Minibinder variants against a Tox-PL-2 domain-containing protein

The target is a Tox-PL-2 domain-containing protein from Cyanophyceae, possibly a single domain of it.

Target sequence: MADQKSNEEIYKQVTKIVSGFGIFQCAECAEAVKIWLRQNRINYTHLKLTIIGRGNFILSERWDGSKNSITQNGTHYGVEVCGKVFDNLSATGLSRKDWINDFTCPSGRFNIEEIEKLEFI

Starting minibinder, 71 residues: NKLKKEFEKILKLFEKAIKKTKDPEQKEGFKEDREELIEEYKKVEKGDKEAEEELIEMIKNFDHYLNKFLQ

Structure prediction before any mutation:
């Protein structure tokens, strides 16, 4: 039987991991979270959020009240685990809907791609 | 007309954002976005129906984006 961790135990550990990363470190943050999740055989989805159209800047309300871009290339990453998306911008996870809606960009449109999905049987 | 007034409102918001921004790259980004809006407006002045639909959407999205930045 594989070990089972509660959602709250998983959230607590992922929160600890993401808290070690600062602005412009979303990719490194995502990789560190995925490493821990794989080691513990926990399902996840790696999300890539990309601006549709021109522009390289994304504003985040939860980061700094939409004052400074959280990216320089129009891309942001998060890891969805147990129904919540985690990234380097806040300690707590959000539903995918709330995670997407936290962001603003010039076109008002984002593409969301599941670039990796890991499911253990 | 109404669309022209909305376009001019967004230009004013761009001017405010450009003046407020301290980061040179973000400032250049606002300038590039403004040029894109102006180019689309010119197409609308020439009667391009597809450009009109795009301009309306651009105005809505820039209004939201710039007001979030300026809040």
């Amino acid at each position: 039987m594989a070990d089972q961790k509660s959602n709250e135990e998983i959230y607590k550990q992922v929160t600890k991991i993401v808290s070690g990363f600062g602005i412009f470190q979303c990719a490194e943050c995502a990789e560190a979270v995925k490493i821990w999740l794989r080691q513990n055989r926990i399902n996840y989805t790696h999300l890539k959020l990309t601006i549709i159209g021109r522009g390289n800047f994304i504003l985040s309300e939860r980061w700094d009240g939409s004052k400074n871009s959280i990216t320089q290339n129009g891309t942001h990453y998060g890891v969805e685990v147990c129904g919540k998306v985690f990234d380097n911008l806040s300690a707590t996870g959000l539903s995918r809907k709330d995670w997407i809606n936290d962001f603003t960009c010039p076109s008002g449109r984002f593409n969301i791609e599941e670039i990796e999905k890991l499911e253990f049987i | 007309n109404k669309l022209k007034k909305e376009f001019e409102k967004i230009l004013k918001l761009f001017e405010k954002a450009i003046k407020k921004t301290k980061d040179p790259e973000q400032k250049e980004g606002f300038k590039e976005d403004r040029e894109e809006l102006i180019e689309e407006y010119k197409k609308v002045e020439k009667g391009d129906k597809e450009a009109e639909e795009e301009l309306i959407e651009m105005i809505k999205n820039f209004d939201h984006y710039l007001n979030k930045f300026l809040q």

The site lies in the target's loops, spanning parts of R54 to Q72 and the stretch from T104 to S107, and mixes charged, polar and hydrophobic side chains. All structures and changes in binding described here are computational predictions, not experimental observations. Each design is made from the template, the best design so far, which at first is the starting minibinder.

1. K20G removes a helix 1 lysine that sits near the like charge of target K67. Predicted binding is weaker, and the template is unchanged. The variant has no reliable pose, so contacts cannot explain the result. Glycine may cost more in helix stability than is gained by relieving the repulsion.

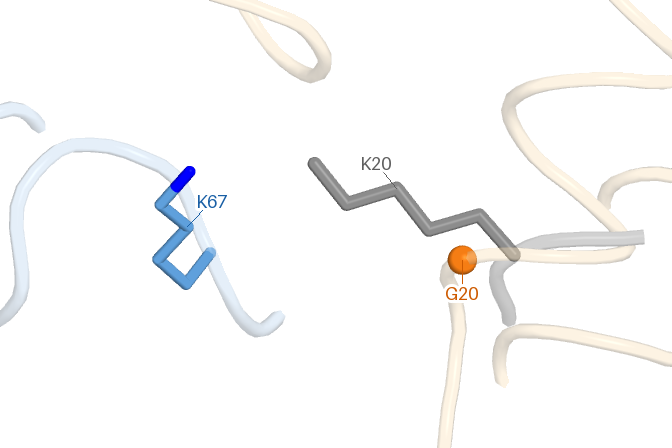
K20G beside target K67, with the old side chain in gray, the new residue in orange and target residues in blue. These views use one predicted model apiece and draw its polar contacts as dashes; only those that persist from model to model count as bonds in the text.

2. Q71I changes the binder's last residue, a loop glutamine that hydrogen bonds to target E61 and the backbone of target G65. The mutation is predicted to be strongly deleterious, and Q71 stays. The binder can no longer be placed with confidence. An isoleucine side chain cannot form hydrogen bonds, so a polar anchor is probably lost.

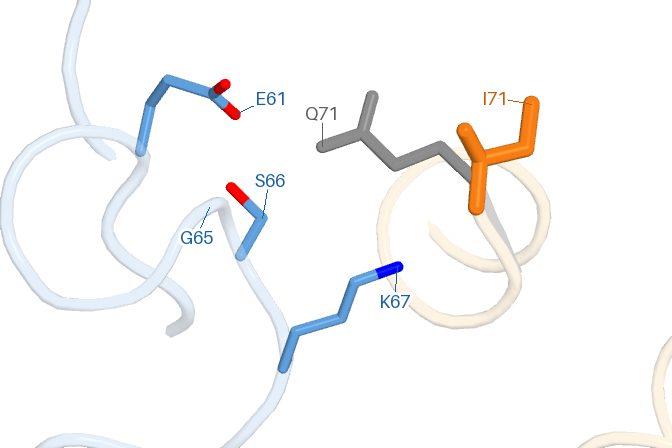
Q71I with target E61, G65, S66 and K67.

3. Q71D puts an acid in place of the same glutamine, the partner of target E61 and G65. Predicted binding is much weaker, so the mutation is dropped. No dependable pose emerges. Aspartate is shorter, lacks the amide donor and may repel target E61. Both substitutions suggest a need for a hydrogen bond donor here.

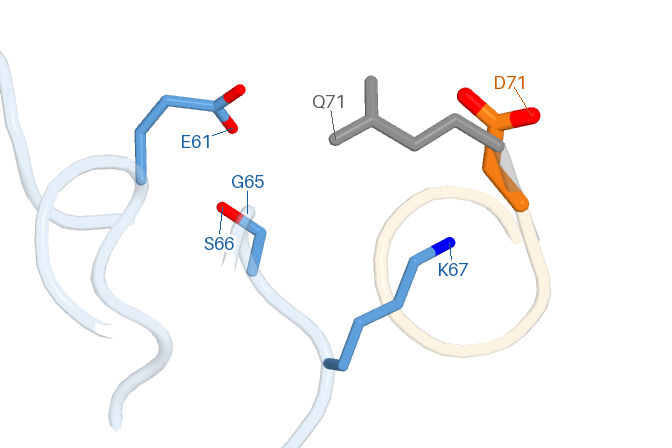
Q71D with target E61, G65, S66 and K67.

4. Q26L alters a helix 2 glutamine that only grazes target F57, L59, K67, N68 and S69. Predicted binding is much stronger, and this design becomes the template. L26 packs against target F57, as binder E25 now does too, while binder K68 loses its contact with target S66. Leucine likely gives the aromatic ring a better nonpolar partner than the amide does.

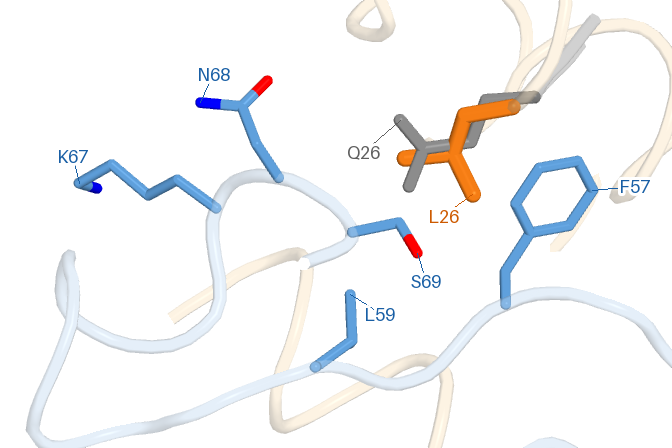
Q26L among target F57, L59, K67, N68 and S69.

5. Y65M replaces the helix 3 tyrosine lying against target L59, T104, C105 and P106. This is predicted to be deleterious, and Y65 is retained. Methionine keeps three of those partners but trades target L59 for F57. Other contacts shift: binder F30 reaches target F57, for example, and binder Q71 loses its hydrogen bond to target G65. A flexible chain may fill this surface less well than a flat ring.

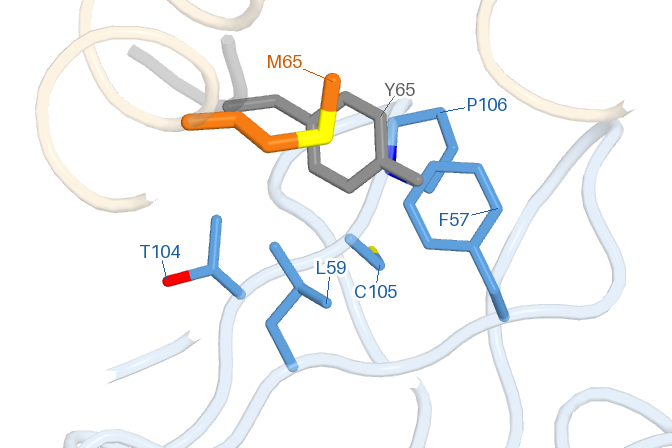
Y65M with target F57, L59, T104, C105 and P106.

6. L26I swaps the leucine resting on target F57 for its isomer. The result is much weaker predicted binding, and the template keeps L26. The variant's placement is uncertain. Since isoleucine branches closer to the backbone, the position appears to need leucine's shape as well as its hydrophobicity.

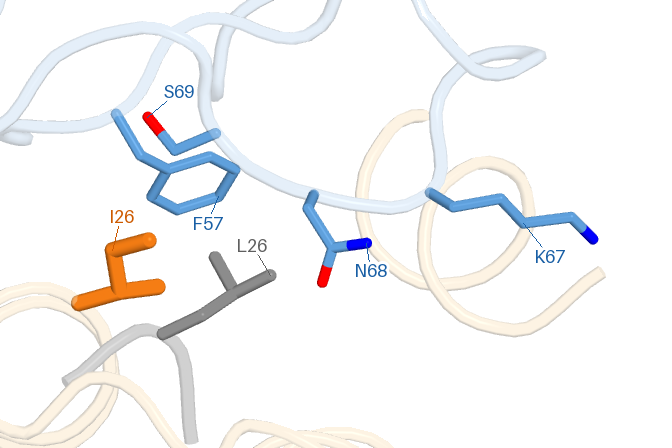
L26I near target F57, K67, N68 and S69.

7. E25I changes a helix 2 glutamate that leans on target F57 and hydrogen bonds to target Q72. Predicted binding is weaker, so E25 remains. Isoleucine still contacts F57 but loses the bond to Q72. Binder F69 gains a backbone hydrogen bond to target K67, while binder Q71 loses its bond to target G65. A side chain with a polar tip may suit position 25 better.

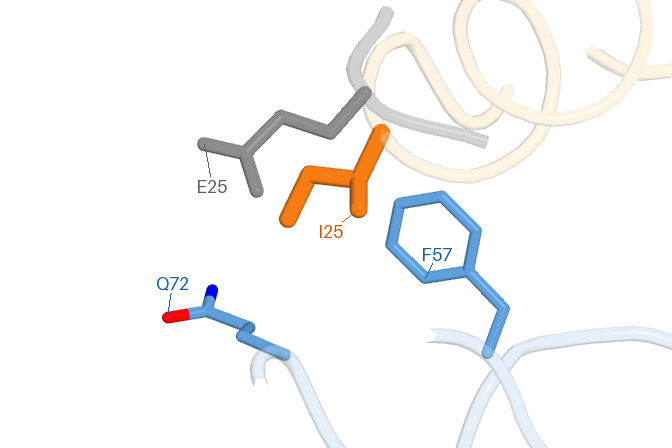
E25I with target F57 and Q72.

8. Y65P puts proline where the tyrosine covers target L59, T104, C105 and P106. The change is predicted to be highly deleterious and is not kept. No trustworthy pose is found. Proline removes the ring's broad surface and probably distorts helix 3, which would explain a larger penalty than with methionine.

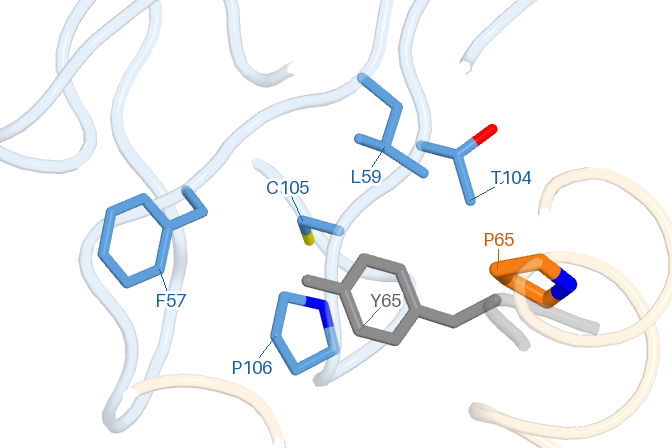
Y65P laid onto the template's pose, with target F57, L59, T104, C105 and P106.

9. D33W introduces a large aromatic residue at a helix 2 aspartate that contacts target P106. Predicted binding is far weaker, leaving the template as it is. The complex is too uncertain to assign contacts, but tryptophan may be too bulky for the space.

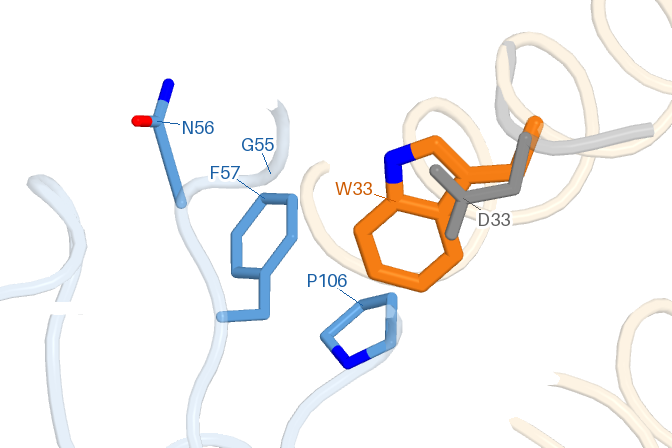
D33W with target G55, N56, F57 and P106.

10. D33P replaces the same aspartate, next to target P106, with proline. It is predicted to be strongly deleterious and is set aside. Again there is no reliable pose. Proline lacks the backbone amide hydrogen that a helix uses, so the likely cause is a disturbed helix 2.

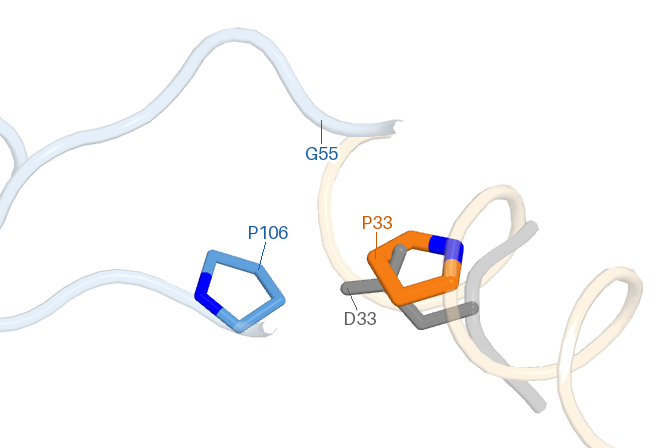
D33P with target G55 and P106.

11. N61F changes a helix 3 asparagine that hydrogen bonds to the backbone of target S107 and lies against target S107 and G108. Predicted binding is much weaker, and the mutation is not carried forward. The binder adopts a different pose, with F61 against target F57, L59, C105 and P106. The ring may not fit the original arrangement, and its new contacts apparently do not compensate.

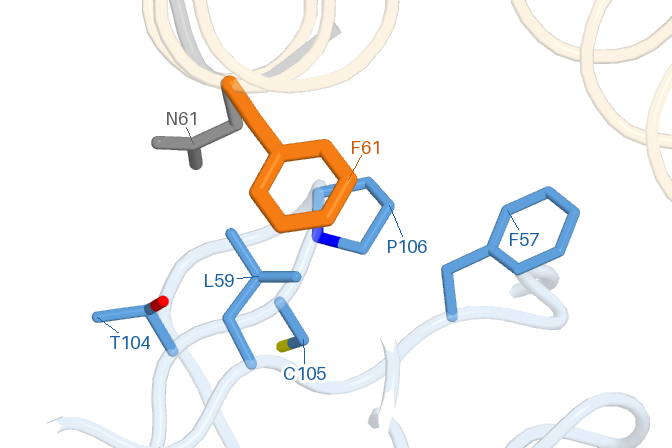
N61F with the old binder laid onto the new pose, showing target F57, L59, T104, C105 and P106.

12. D33L places leucine at the aspartate that touches target P106. The mutation is predicted to be beneficial, and the template becomes Q26L+D33L. L33 packs against both R54 and P106 of the target, and binder Y65 gains a hydrogen bond to the backbone of target F57. Leucine plausibly adds nonpolar contact without tryptophan's bulk or proline's backbone strain.

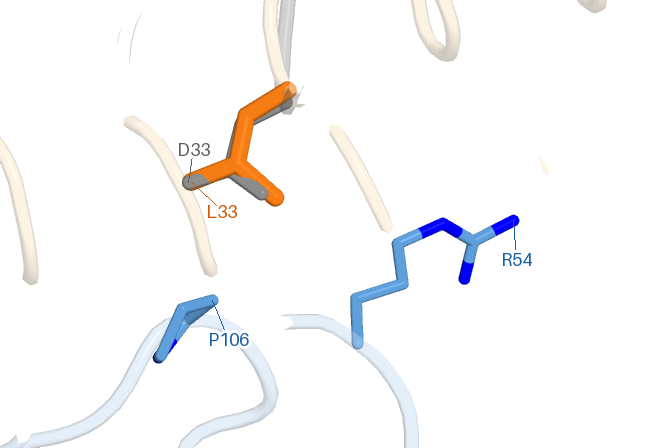
D33L with target R54 and P106.

13. E54Q neutralizes a helix 3 glutamate that forms a salt bridge with target R54. Predicted binding weakens, so binder E54 stays. The glutamine makes no lasting contact with the target. Because the two side chains are nearly the same size, the charge is probably what matters.

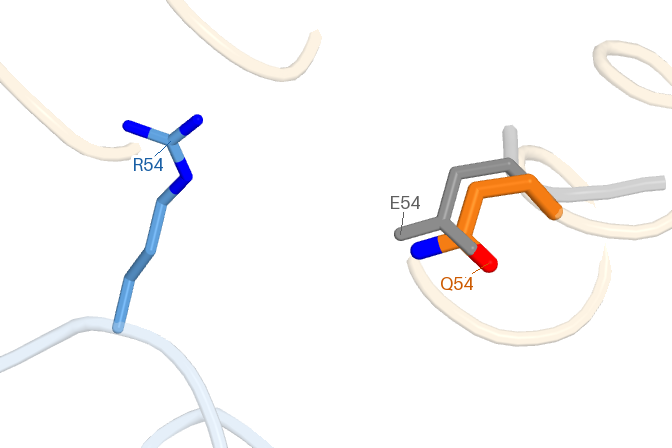
Binder mutation E54Q with target R54.

14. N61G removes the asparagine side chain that rests on target S107 and hydrogen bonds to its backbone. Predicted binding is stronger, making Q26L+D33L+N61G the template. Glycine only brushes target P106 and S107, and binder E36 stops packing against target R54. The contacts do not explain the gain. Together with N61F, the result may mean that there is little room here.

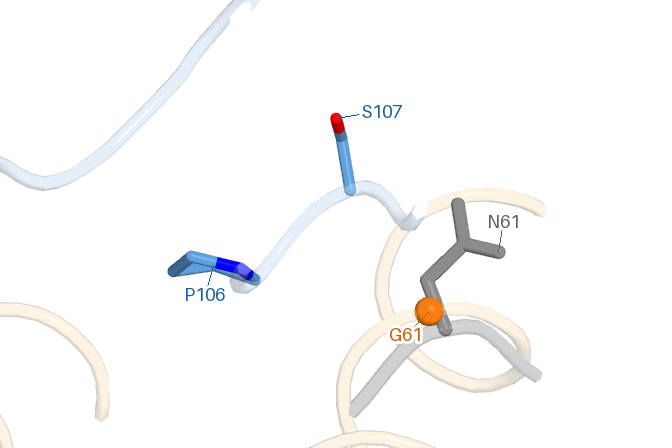
N61G beside target P106 and S107.

15. M58R changes a helix 3 methionine that lies against target R54. This design has much weaker predicted binding and is discarded. Its pose is unresolved. Arginine would replace a nonpolar contact with a positive charge next to the target's own arginine, so lost packing and repulsion may both contribute.

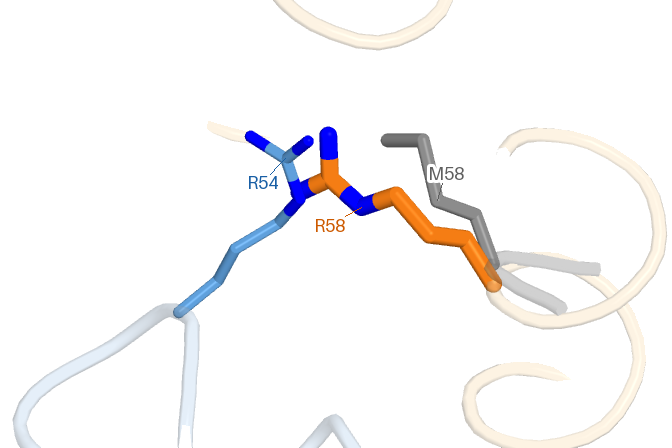
M58R laid onto the template's pose, with target R54.

16. H64V replaces a helix 3 histidine that makes only glancing contact with target T104. The mutation is predicted to be neutral, and the template keeps H64. Valine touches T104 just as lightly, while binder K68 picks up a contact with target S66. Position 64 seems peripheral to the interface.

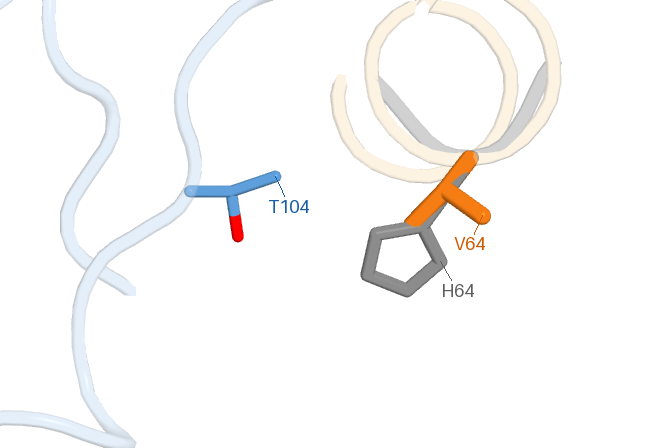
H64V near target T104.

17. M58A trims the methionine that contacts target R54 down to a methyl group. Predicted binding is far weaker, and M58 is retained. The binder cannot be positioned reliably. Alanine adds no charge and suits helices, so the loss of methionine's packing is the simplest explanation shared with M58R.

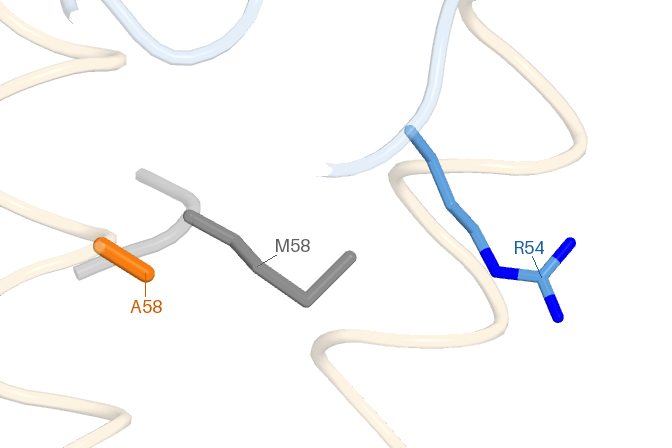
M58A with target R54.

18. E25Q removes the charge from the glutamate that, in the current template, packs against target F57. Predicted binding is essentially unchanged, and E25 stays. Glutamine keeps that contact and adds a hydrogen bond to target Q72, while binder F69 loses contact with target L59. Alongside E25I, this suggests that a long polar side chain matters more here than charge.

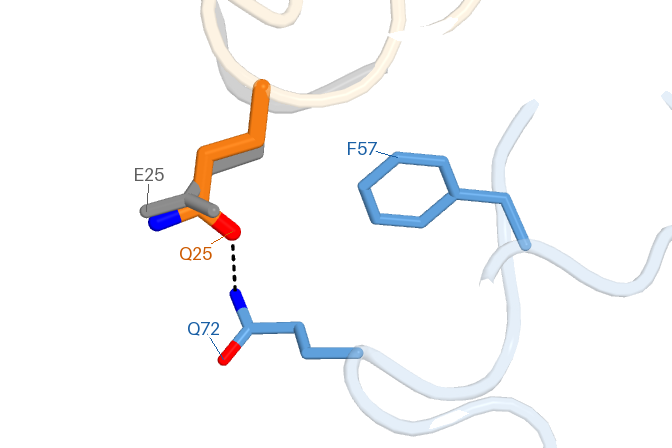
E25Q with target F57 and Q72.

The best design overall is Q26L+D33L+N61G. Its predicted binding is much stronger than that of the starting minibinder, and its interface is modelled with confidence.

Final sequence: NKLKKEFEKILKLFEKAIKKTKDPELKEGFKELREELIEEYKKVEKGDKEAEEELIEMIKGFDHYLNKFLQ

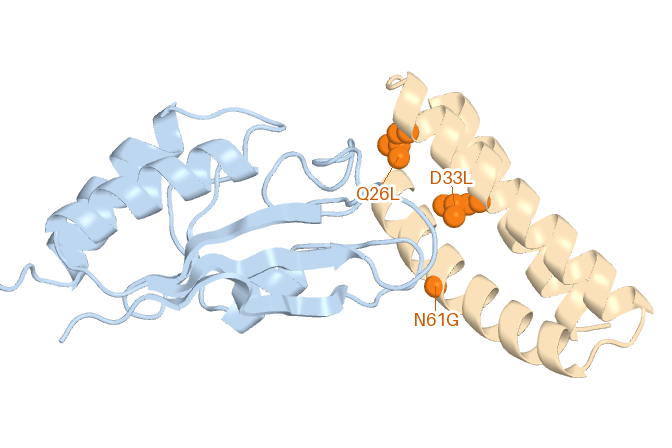
The whole final complex, with the target in pale blue, the binder in pale orange and the side chains that differ from the start as orange spheres.

For this target, the predictions favor well-fitted nonpolar side chains at the heart of the interface: L26 against target F57 and N68, L33 against target R54 and P106, and M58 against target R54. They also favor tyrosine at binder position 65, which covers target L59 and T104 to P106 and hydrogen bonds to the backbone of target F57. Binder F62 and F69 add further packing, although no design tests them.

Around these, the predictions favor an acid at binder position 54 to pair with target R54, a glutamine at 71 to bond with target E61 and G65, and glutamate or glutamine at 25. The modelled salt bridges from binder E36 to target R54 and from binder K68 to target E61 are untested. Glycine is the best of the residues tried at binder position 61, while 64 accepts either histidine or valine.

In the binder, the predictions argue against proline at 33 or 65, large aromatic rings at 33 or 61, isoleucine at 25 or 26, glycine at 20, a very short or positive side chain at 58, and loss of the hydrogen bond donor at 71.